# A helical minibinder for a Spongiibacter alginate export domain

The target is an alginate export domain-containing protein from Spongiibacter, possibly a single domain of it. The site is a surface of neighboring β-strands and nearby loops, and the binder has two helices joined by a long loop. All structures are computed, and every change in binding is a model's prediction, not a measurement.

Target sequence: MRGVSSSETGDVMKSKLPQLSFLLVSALASTSIYANTSSVFSPDIKRGDTSAEYRASHVPADGSRGVEFSQRVHLQHAFNDTWRLRFINAQSKDAGEDFAFDYSRLELQQQLLESENAGWDTALRYELQLGANGNAPDRFRIAATGKWDFTNGWQFRANLLVGKEFGGNADDETLLEARSQITAPWQGMRVGVEAFNDFNYDSGVIAYNEQDHQIGPILKVKAAGFSITASYLMGASDAADQHNFRLHVSRSIH

Starting binder: MEEEEEKIKTKIFFKIIAEMMKMARAMRNISRSSRRSSRSSSDDESSSSGKKRKHSSDSAREASALFLKLIQKIMQFIIELDEV

Structure prediction before any mutation:
Amino acid sequence: MRGVSSSETGDVMKSKLPQLSFLLVSALASTSIYANTSSVFSPDIKRGDTSAEYRASHVPADGSRGVEFSQRVHLQHAFNDTWRLRFINAQSKDAGEDFAFDYSRLELQQQLLESENAGWDTALRYELQLGANGNAPDRFRIAATGKWDFTNGWQFRANLLVGKEFGGNADDETLLEARSQITAPWQGMRVGVEAFNDFNYDSGVIAYNEQDHQIGPILKVKAAGFSITASYLMGASDAADQHNFRLHVSRSIH
Amino acid sequence: MEEEEEKIKTKIFFKIIAEMMKMARAMRNISRSSRRSSRSSSDDESSSSGKKRKHSSDSAREASALFLKLIQKIMQFIIELDEV
Repeated sequence: MRGVSSSETGDVMKSKLPQLSFLLVSALASTSIYANTSSVFSPDIKRGDTSAEYRASHVPADGSRGVEFSQRVHLQHAFNDTWRLRFINAQSKDAGEDFAFDYSRLELQQQLLESENAGWDTALRYELQLGANGNAPDRFRIAATGKWDFTNGWQFRANLLVGKEFGGNADDETLLEARSQITAPWQGMRVGVEAFNDFNYDSGVIAYNEQDHQIGPILKVKAAGFSITASYLMGASDAADQHNFRLHVSRSIH
Repeated sequence: MEEEEEKIKTKIFFKIIAEMMKMARAMRNISRSSRRSSRSSSDDESSSSGKKRKHSSDSAREASALFLKLIQKIMQFIIELDEV
């Protein structure tokens, strides 16, 4: 089990007013309006697969923040071994508020490399997001994903995402994100650790604790025709949600 | 035989996606007026006690209805695929 995040380096401020920015905008360092419901996604595409997925996230109250729930649904279909399209709709609520729409998104994934034995599988994903007024930005993002299956059943995944926001809710910054996951088989399930690292920037690198870094355990199980993932993300920086409990449930129709 | 089944599934999938994209455009006009960017990991606690705006409640009902319709469309799609 690895316990060290690779995000502990390189905190160089390029902002013209860094000290004031630290004090005044630490609550605004993250532009995320909703809790992290993302996965460290796989490059794999299987022709003819259709699936639906529900994701939920709970960020408990911690004295300075109220409880938040975030949820989303997916519907996706793989047209052949190379191309898969996914639709996403997401909602969230703060404590004492009703659910509101955050965004809808289309994601197109292109399989690049598929190994028949141990080796890298890779893909690119192209994402277009339409945000709800006041809740989320419009966004375009390209993601690269890689997966390595070890002979002992361990699996490593990594994602690198770059993008830009636009529209009235957009921040003026380049999106740069990395994700990683290492899992192993255990008692008929998969267990492991995953990390999510945001390195977004506008004119320079911001301080580590103003960047959103999360890490935590993940459990994957299949039961009654569903694929179920439970995970718990801990904040590894001040800007991150310190506790995020997550459940993803999907069903594939072949 | 399997190629014909895949063509049918693809047509059904695109029909559902088109309907969902129409719902997505409708959702752009539904928003919580009091919730702009208050959610950050360092968080913003401003006025969480004075909630439950009436205008927000009407928008929430419309958003919930659209979300429920989206779930129903996904369920209908799943049923259609099982019948193929």

Swaps always refer to binder residues. Each design is built from the parent, the best binder so far, and compared with it.

## The helices and their connecting loop

In simulations of the complex, a design with Ile30 to Gln, Ser38 to Asp and Ile78 to Val binds about as favorably as the parent, which stays. Positions 30 and 38 make no steady target contact, and the smaller valine in helix 2 still reaches target Ile253.

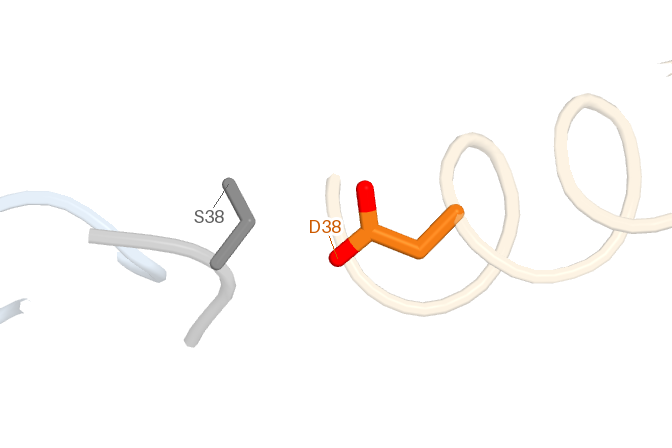
Ser38 to Asp, with the old binder overlaid on the new pose, old side chains gray and new ones orange; target residues, blue in close-ups, are too distant to appear. These views use one predicted model apiece and draw its polar contacts as dashes; the text goes by what most predictions agree on, which may be fewer bonds.

Ala24 to Glu, Arg28 to Trp and Ala63 to Met loosen the predicted hold and are dropped. The model cannot place this binder reliably. Tryptophan cannot keep Arg28's salt bridge to target Asp138, and the alanines, near target Ser104 and Phe101, may lack room to grow.

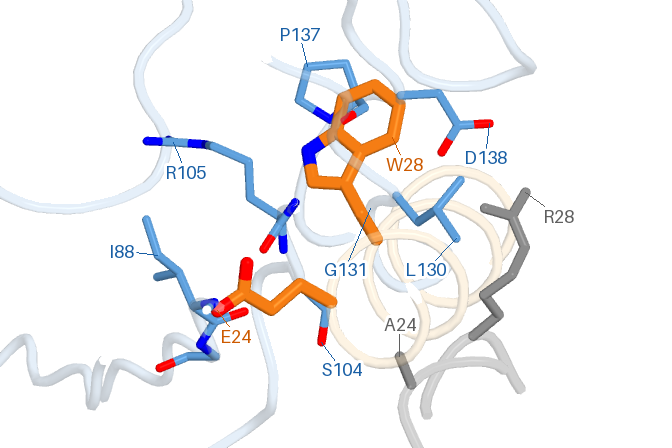
Arg28 to Trp and Ala24 to Glu, overlaid on the parent's pose near target Phe87, Ser104 and Asp138.

With Met27 to Tyr, Asn29 to Leu and Glu45 to Leu, the modelled complex is likely looser, its geometry uncertain, and the parent stays. Only Met27 has a steady contact, with target Phe101, so a rigid ring may fit there less well than a flexible chain.

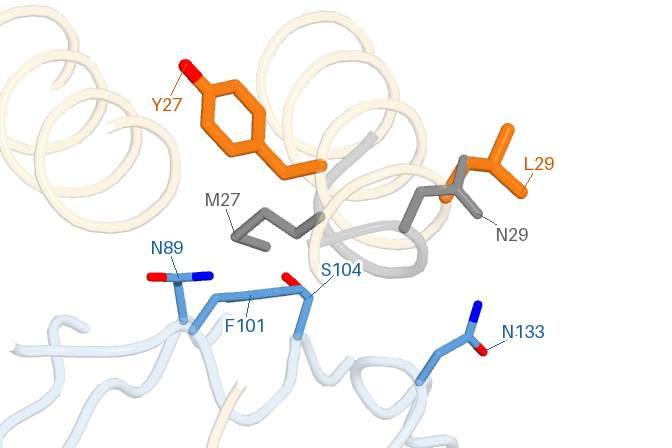
Met27 to Tyr and Asn29 to Leu near target Asn89, Phe101 and Asn133.

## The two ends of helix 1

Should Glu6 to Gln, Thr10 to Asp and Met21 to Leu be made, predicted recognition improves greatly, giving a new parent. Gln6 keeps the hydrogen bond to target His77, adds others to the backbone of Gly48, Ala78 and Phe79, and rests against Arg47. Its amide can donate hydrogen bonds, which a carboxylate cannot. Asp10 also bonds to target His77 while staying against Phe79, and Leu21 preserves contact with target Phe87 and Leu106. The polar network plausibly helps, but no swap is isolated.

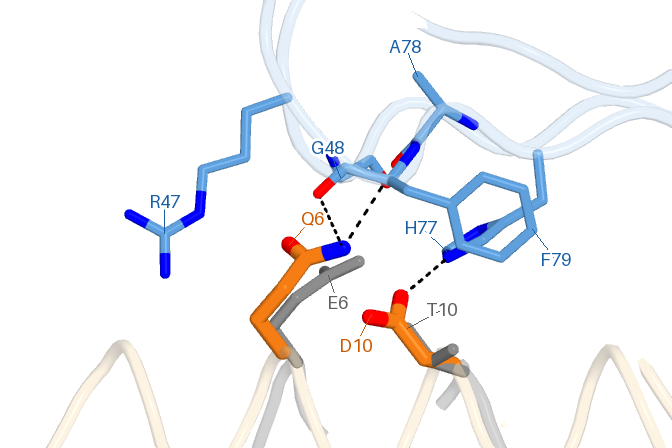
Glu6 to Gln and Thr10 to Asp beside target Arg47, Gly48, His77, Ala78 and Phe79.

Simulated binding with Gln6 to Tyr, Ser31 to Phe and Arg32 to Lys matches the parent's, so nothing is kept. The pose shifts and position 6 loses its hydrogen bonds. New contacts may compensate: Phe31 meets target Phe101, Ala132 and Asn133, and binder Glu3 pairs with target Arg47.

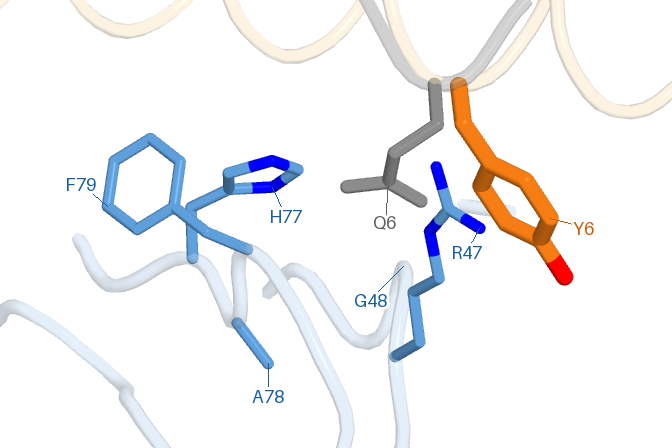
Gln6 to Tyr beside target Arg47, Gly48 and His77.

Gln6 to Glu, Arg28 to Leu and Ser31 to Phe leave the computed hold far looser, with no dependable pose, and are discarded. Phe31 was just tolerated, so suspicion falls on the lost amide at 6 and the lost charge opposite target Asp138.

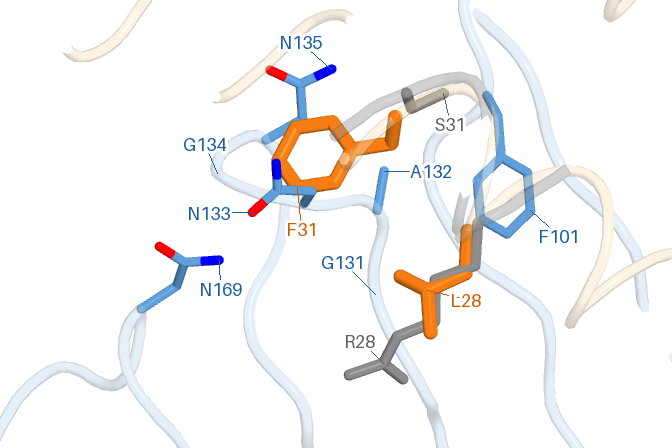
Arg28 to Leu and Ser31 to Phe, overlaid on the parent's pose near target Phe101, Ala132 and Asn133.

## Hydrophobic patches and charged edges

The complex bearing Met20 to Val, Ile78 to Asp and Asp82 to Met is predicted to be far looser, and the parent stays. No clear arrangement emerges. Ile78 lies against target Ala52 and Ile253, where burying a charge is probably costly. Met20's contacts with target Leu75 and Phe87 may also change.

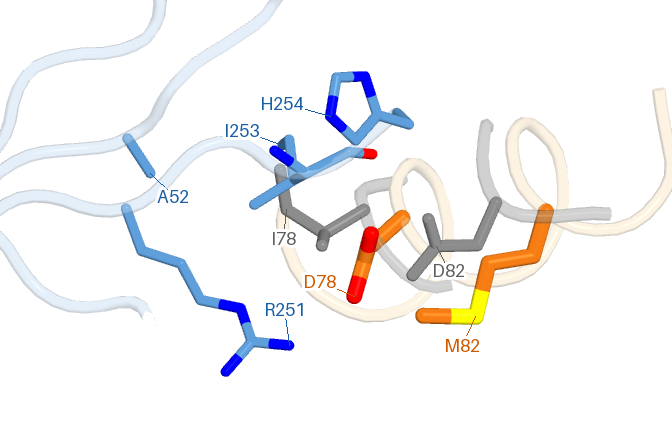
Ile78 to Asp and Asp82 to Met near target Ala52, Arg251 and Ile253.

With Asp10 to Glu, Phe13 to Leu and Arg36 to Val, expected recognition deteriorates sharply, and the swaps are dropped. The pose is unresolved, but leucine probably cannot cover the surface that Phe13 spans: target Leu75, Gln76, His77, Phe79 and Leu85. The longer Glu10 may also misalign with target His77.

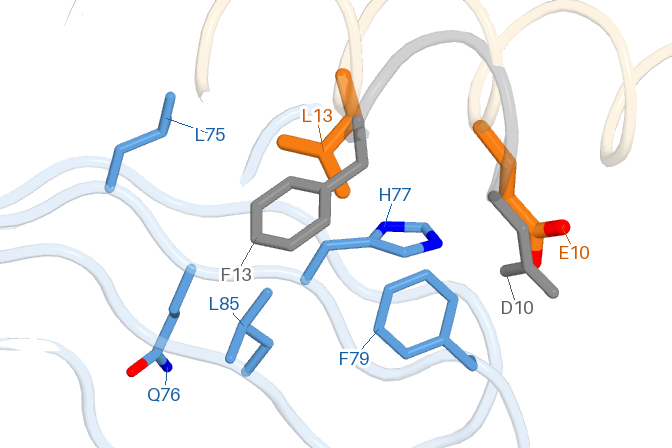
Phe13 to Leu and Asp10 to Glu near target Leu75, His77, Phe79 and Leu85.

In simulation, a design with Glu3 to Lys, Arg28 to Ser and Phe77 to Tyr binds far less favorably, has no trustworthy pose and is set aside. Serine gives up the salt bridge to target Asp138, lysine brings like charge near target Arg47, and tyrosine adds a hydroxyl near target Thr50 and Leu75. Any could contribute.

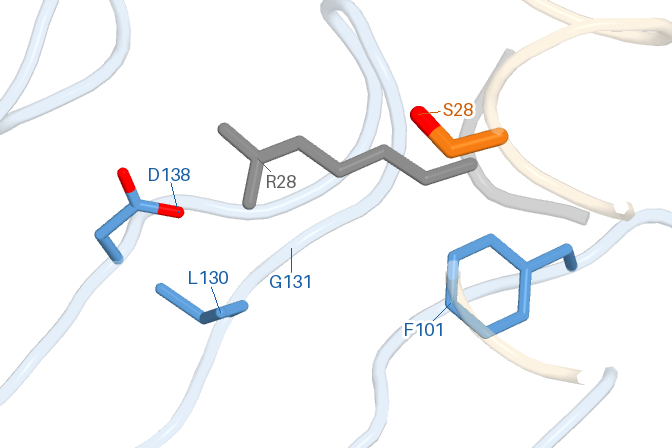
Arg28 to Ser, overlaid on the parent's pose near target Phe101 and Asp138.

Phe14 to Leu, Arg28 to Asp and Ser34 to Met greatly loosen the predicted hold, so the parent remains. Placement is again uncertain. Asp28 would be expected to repel target Asp138, and Leu14 offers target Phe79 no aromatic partner.

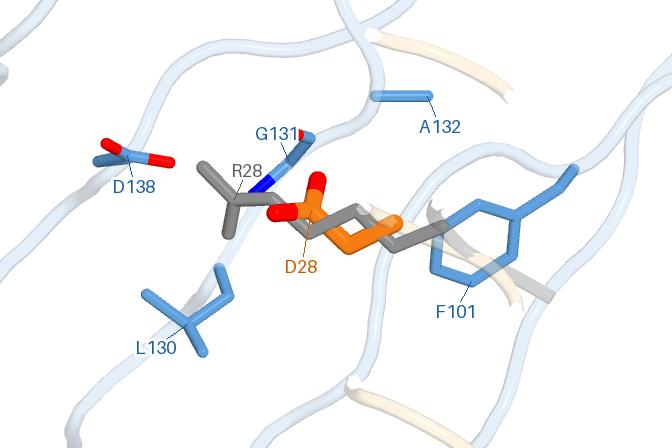
Arg28 to Asp near target Phe101, Leu130 and Asp138.

## Helix 2 and the central strands

The modelled complex with Ser48 to Glu, Ile78 to Met and Leu81 to Ile is likely far tighter, and this design becomes the parent. The longer, flexible Met78 adds target Thr50 and Ser51 to its contacts with Ala52 and Ile253. Ile81 now touches target Ile253 as well as Thr50. Glu48, in the loop, has no steady partner, so fuller packing by the helix 2 pair is the likelier explanation.

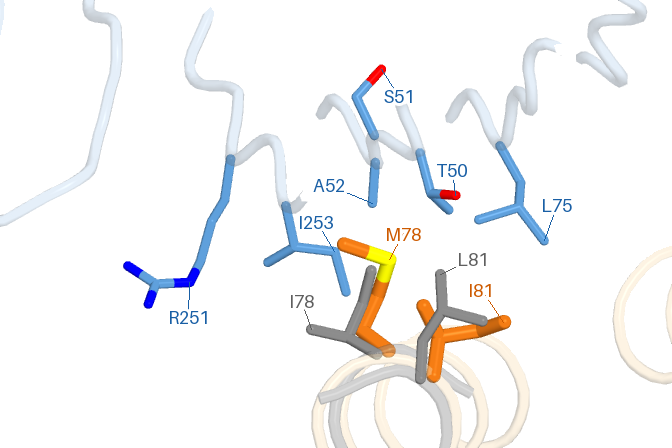
Ile78 to Met and Leu81 to Ile against target Thr50, Ser51, Ala52 and Ile253.

Should Met20 to Leu, Arg35 to Asn and Ala63 to Asn be made, computed recognition improves, and all three carry forward. Ala63 bonds to target Gln91 through its backbone, whereas Asn63 both hydrogen-bonds to Gln91 and leans on target Phe101, a plausible benefit of a small amide. Leu20 keeps target Phe87 but loses Leu75, and Asn35 only grazes target Asn133.

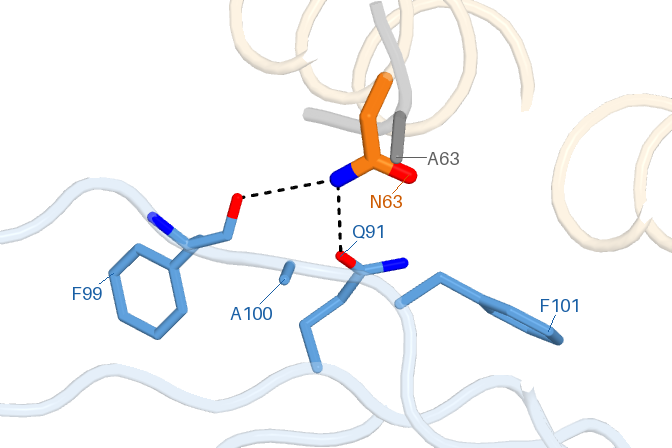
Ala63 to Asn beside target Gln91 and Phe101.

A design with Ala24 to Ser, Glu45 to Gly and Asp82 to Glu binds like the parent in simulation and is not adopted. Ser24 trades packing on target Phe87 for a hydrogen bond to Asn89, and Glu82 gains a salt bridge to target Arg251, while binder Met27 loses target Asn89. Exposed polar bonds compete with water and may yield little.

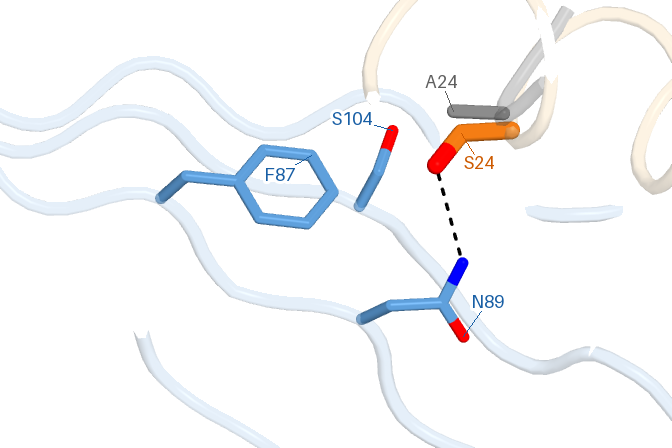
Ala24 to Ser near target Phe87, Asn89 and Ser104.

## The aromatic contacts and their neighbors

Phe13 to Ile, Ala24 to Gly and Phe67 to Ile make the predicted hold far looser and are dropped. The model settles on no pose. Two broad rings disappear, including the one covering target Gln71, Val73, Asn89 and Gln91, and glycine may also destabilize helix 1.

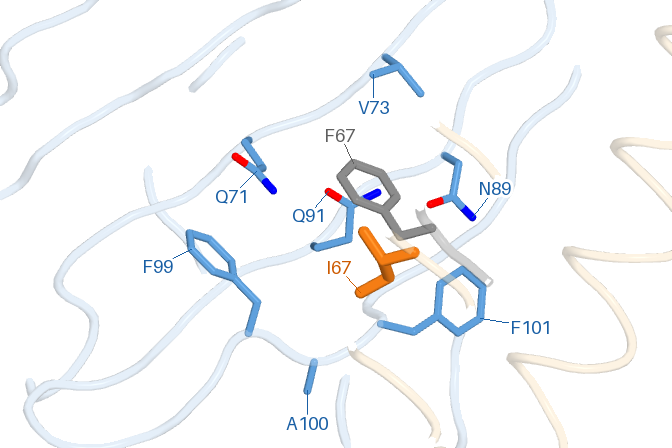
Phe67 to Ile near target Gln71, Val73, Asn89 and Gln91.

With Glu2 to Lys, Ile16 to Ser and Phe77 to Met, the computed complex is likely no different, and the parent stays. Met77 keeps target Thr50 and Leu75, suggesting that this spot needs no ring. Ser16 loses target Leu75 without evident cost.

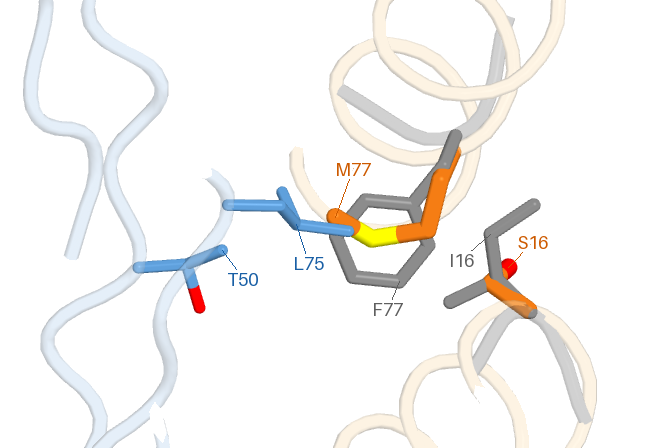
Phe77 to Met and Ile16 to Ser near target Thr50 and Leu75.

Given Phe14 to Trp, Leu20 to Val and Arg32 to Lys, predicted recognition continues essentially unaltered, so the parent is retained. Trp14 reaches target Leu85 as well as Phe79, Val20 keeps target Phe87, and Lys32 meets target Asn133. Lost contacts at binder Ile17 and Ile81 may offset the gains. Valine's tolerance here further implicates Asp78 in the earlier design that contained both.

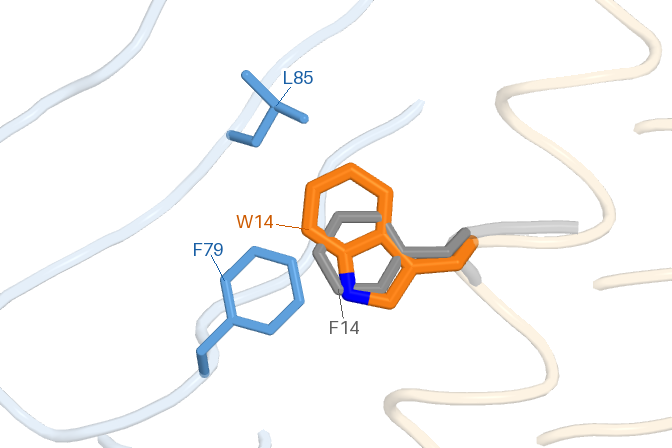
Phe14 to Trp against target Phe79 and Leu85.

Simulations with Glu2 to Trp, Phe13 to Gln and Ala24 to Leu show far less favorable binding and no reliable placement, leaving the parent unchanged. Glutamine puts a polar group on the largely hydrophobic patch under Phe13, and Leu24 may crowd target Phe87.

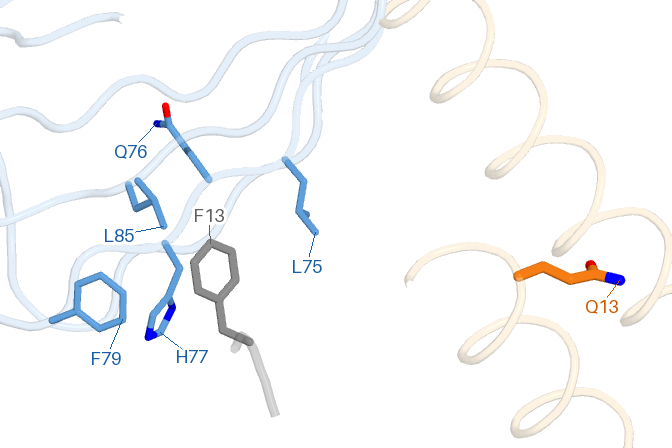
Phe13 to Gln, overlaid on the parent's pose near target Leu75, His77, Phe79 and Leu85.

Leu20 to Met, Phe77 to Trp and Ile81 to Leu loosen the modelled hold and are not kept. Met20 regains target Leu75, but the pose shifts: Trp77 and Leu81 only brush the target, and binder Ile17 and Leu21 lose target Phe87. The bulky indole may unseat the helices.

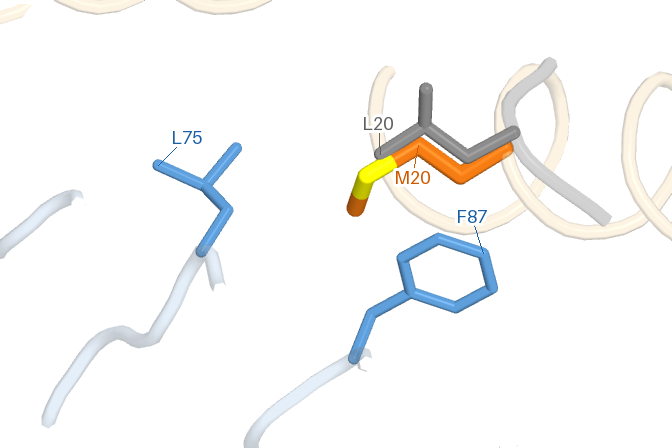
Leu20 to Met near target Leu75 and Phe87.

## What the target asks of a binder

The best design carries Gln6, Asp10, Leu20, Leu21, Asn35, Glu48, Asn63, Met78 and Ile81. It is predicted to bind far better than the starting binder, with a confidently modelled interface.

Final binder: MEEEEQKIKDKIFFKIIAELLKMARAMRNISRSSNRSSRSSSDDESSESGKKRKHSSDSARENSALFLKLIQKIMQFMIEIDEV

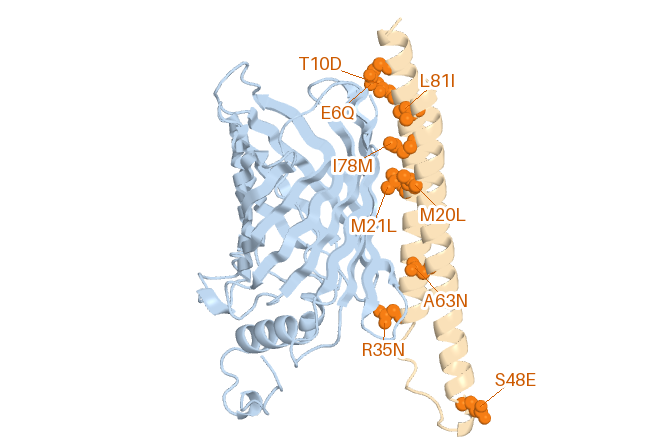
The final complex, with the target pale blue, the binder pale orange and side chains that differ from the start as orange spheres.

Because swaps come in groups, each preference is an inference. The predictions favor a hydrophobic center: aliphatic residues at binder positions 17, 20 and 21 over target Phe87, and broad rings at 13, 14 and 67. On helix 2 they favor Phe or Met at 77, with Met78 and Ile81 covering target Thr50 and Ile253.

At the edges, they favor Gln6 and Asp10 by target His77, Asn63 by target Gln91, and Arg28 opposite target Asp138. Every design replacing Phe13 or Arg28 fares worse, so both are best kept. Position 24 seems to suit Ala or Ser. The predictions argue against larger residues or glycine there, a charge at 78, tryptophan at 77 and tyrosine at 27.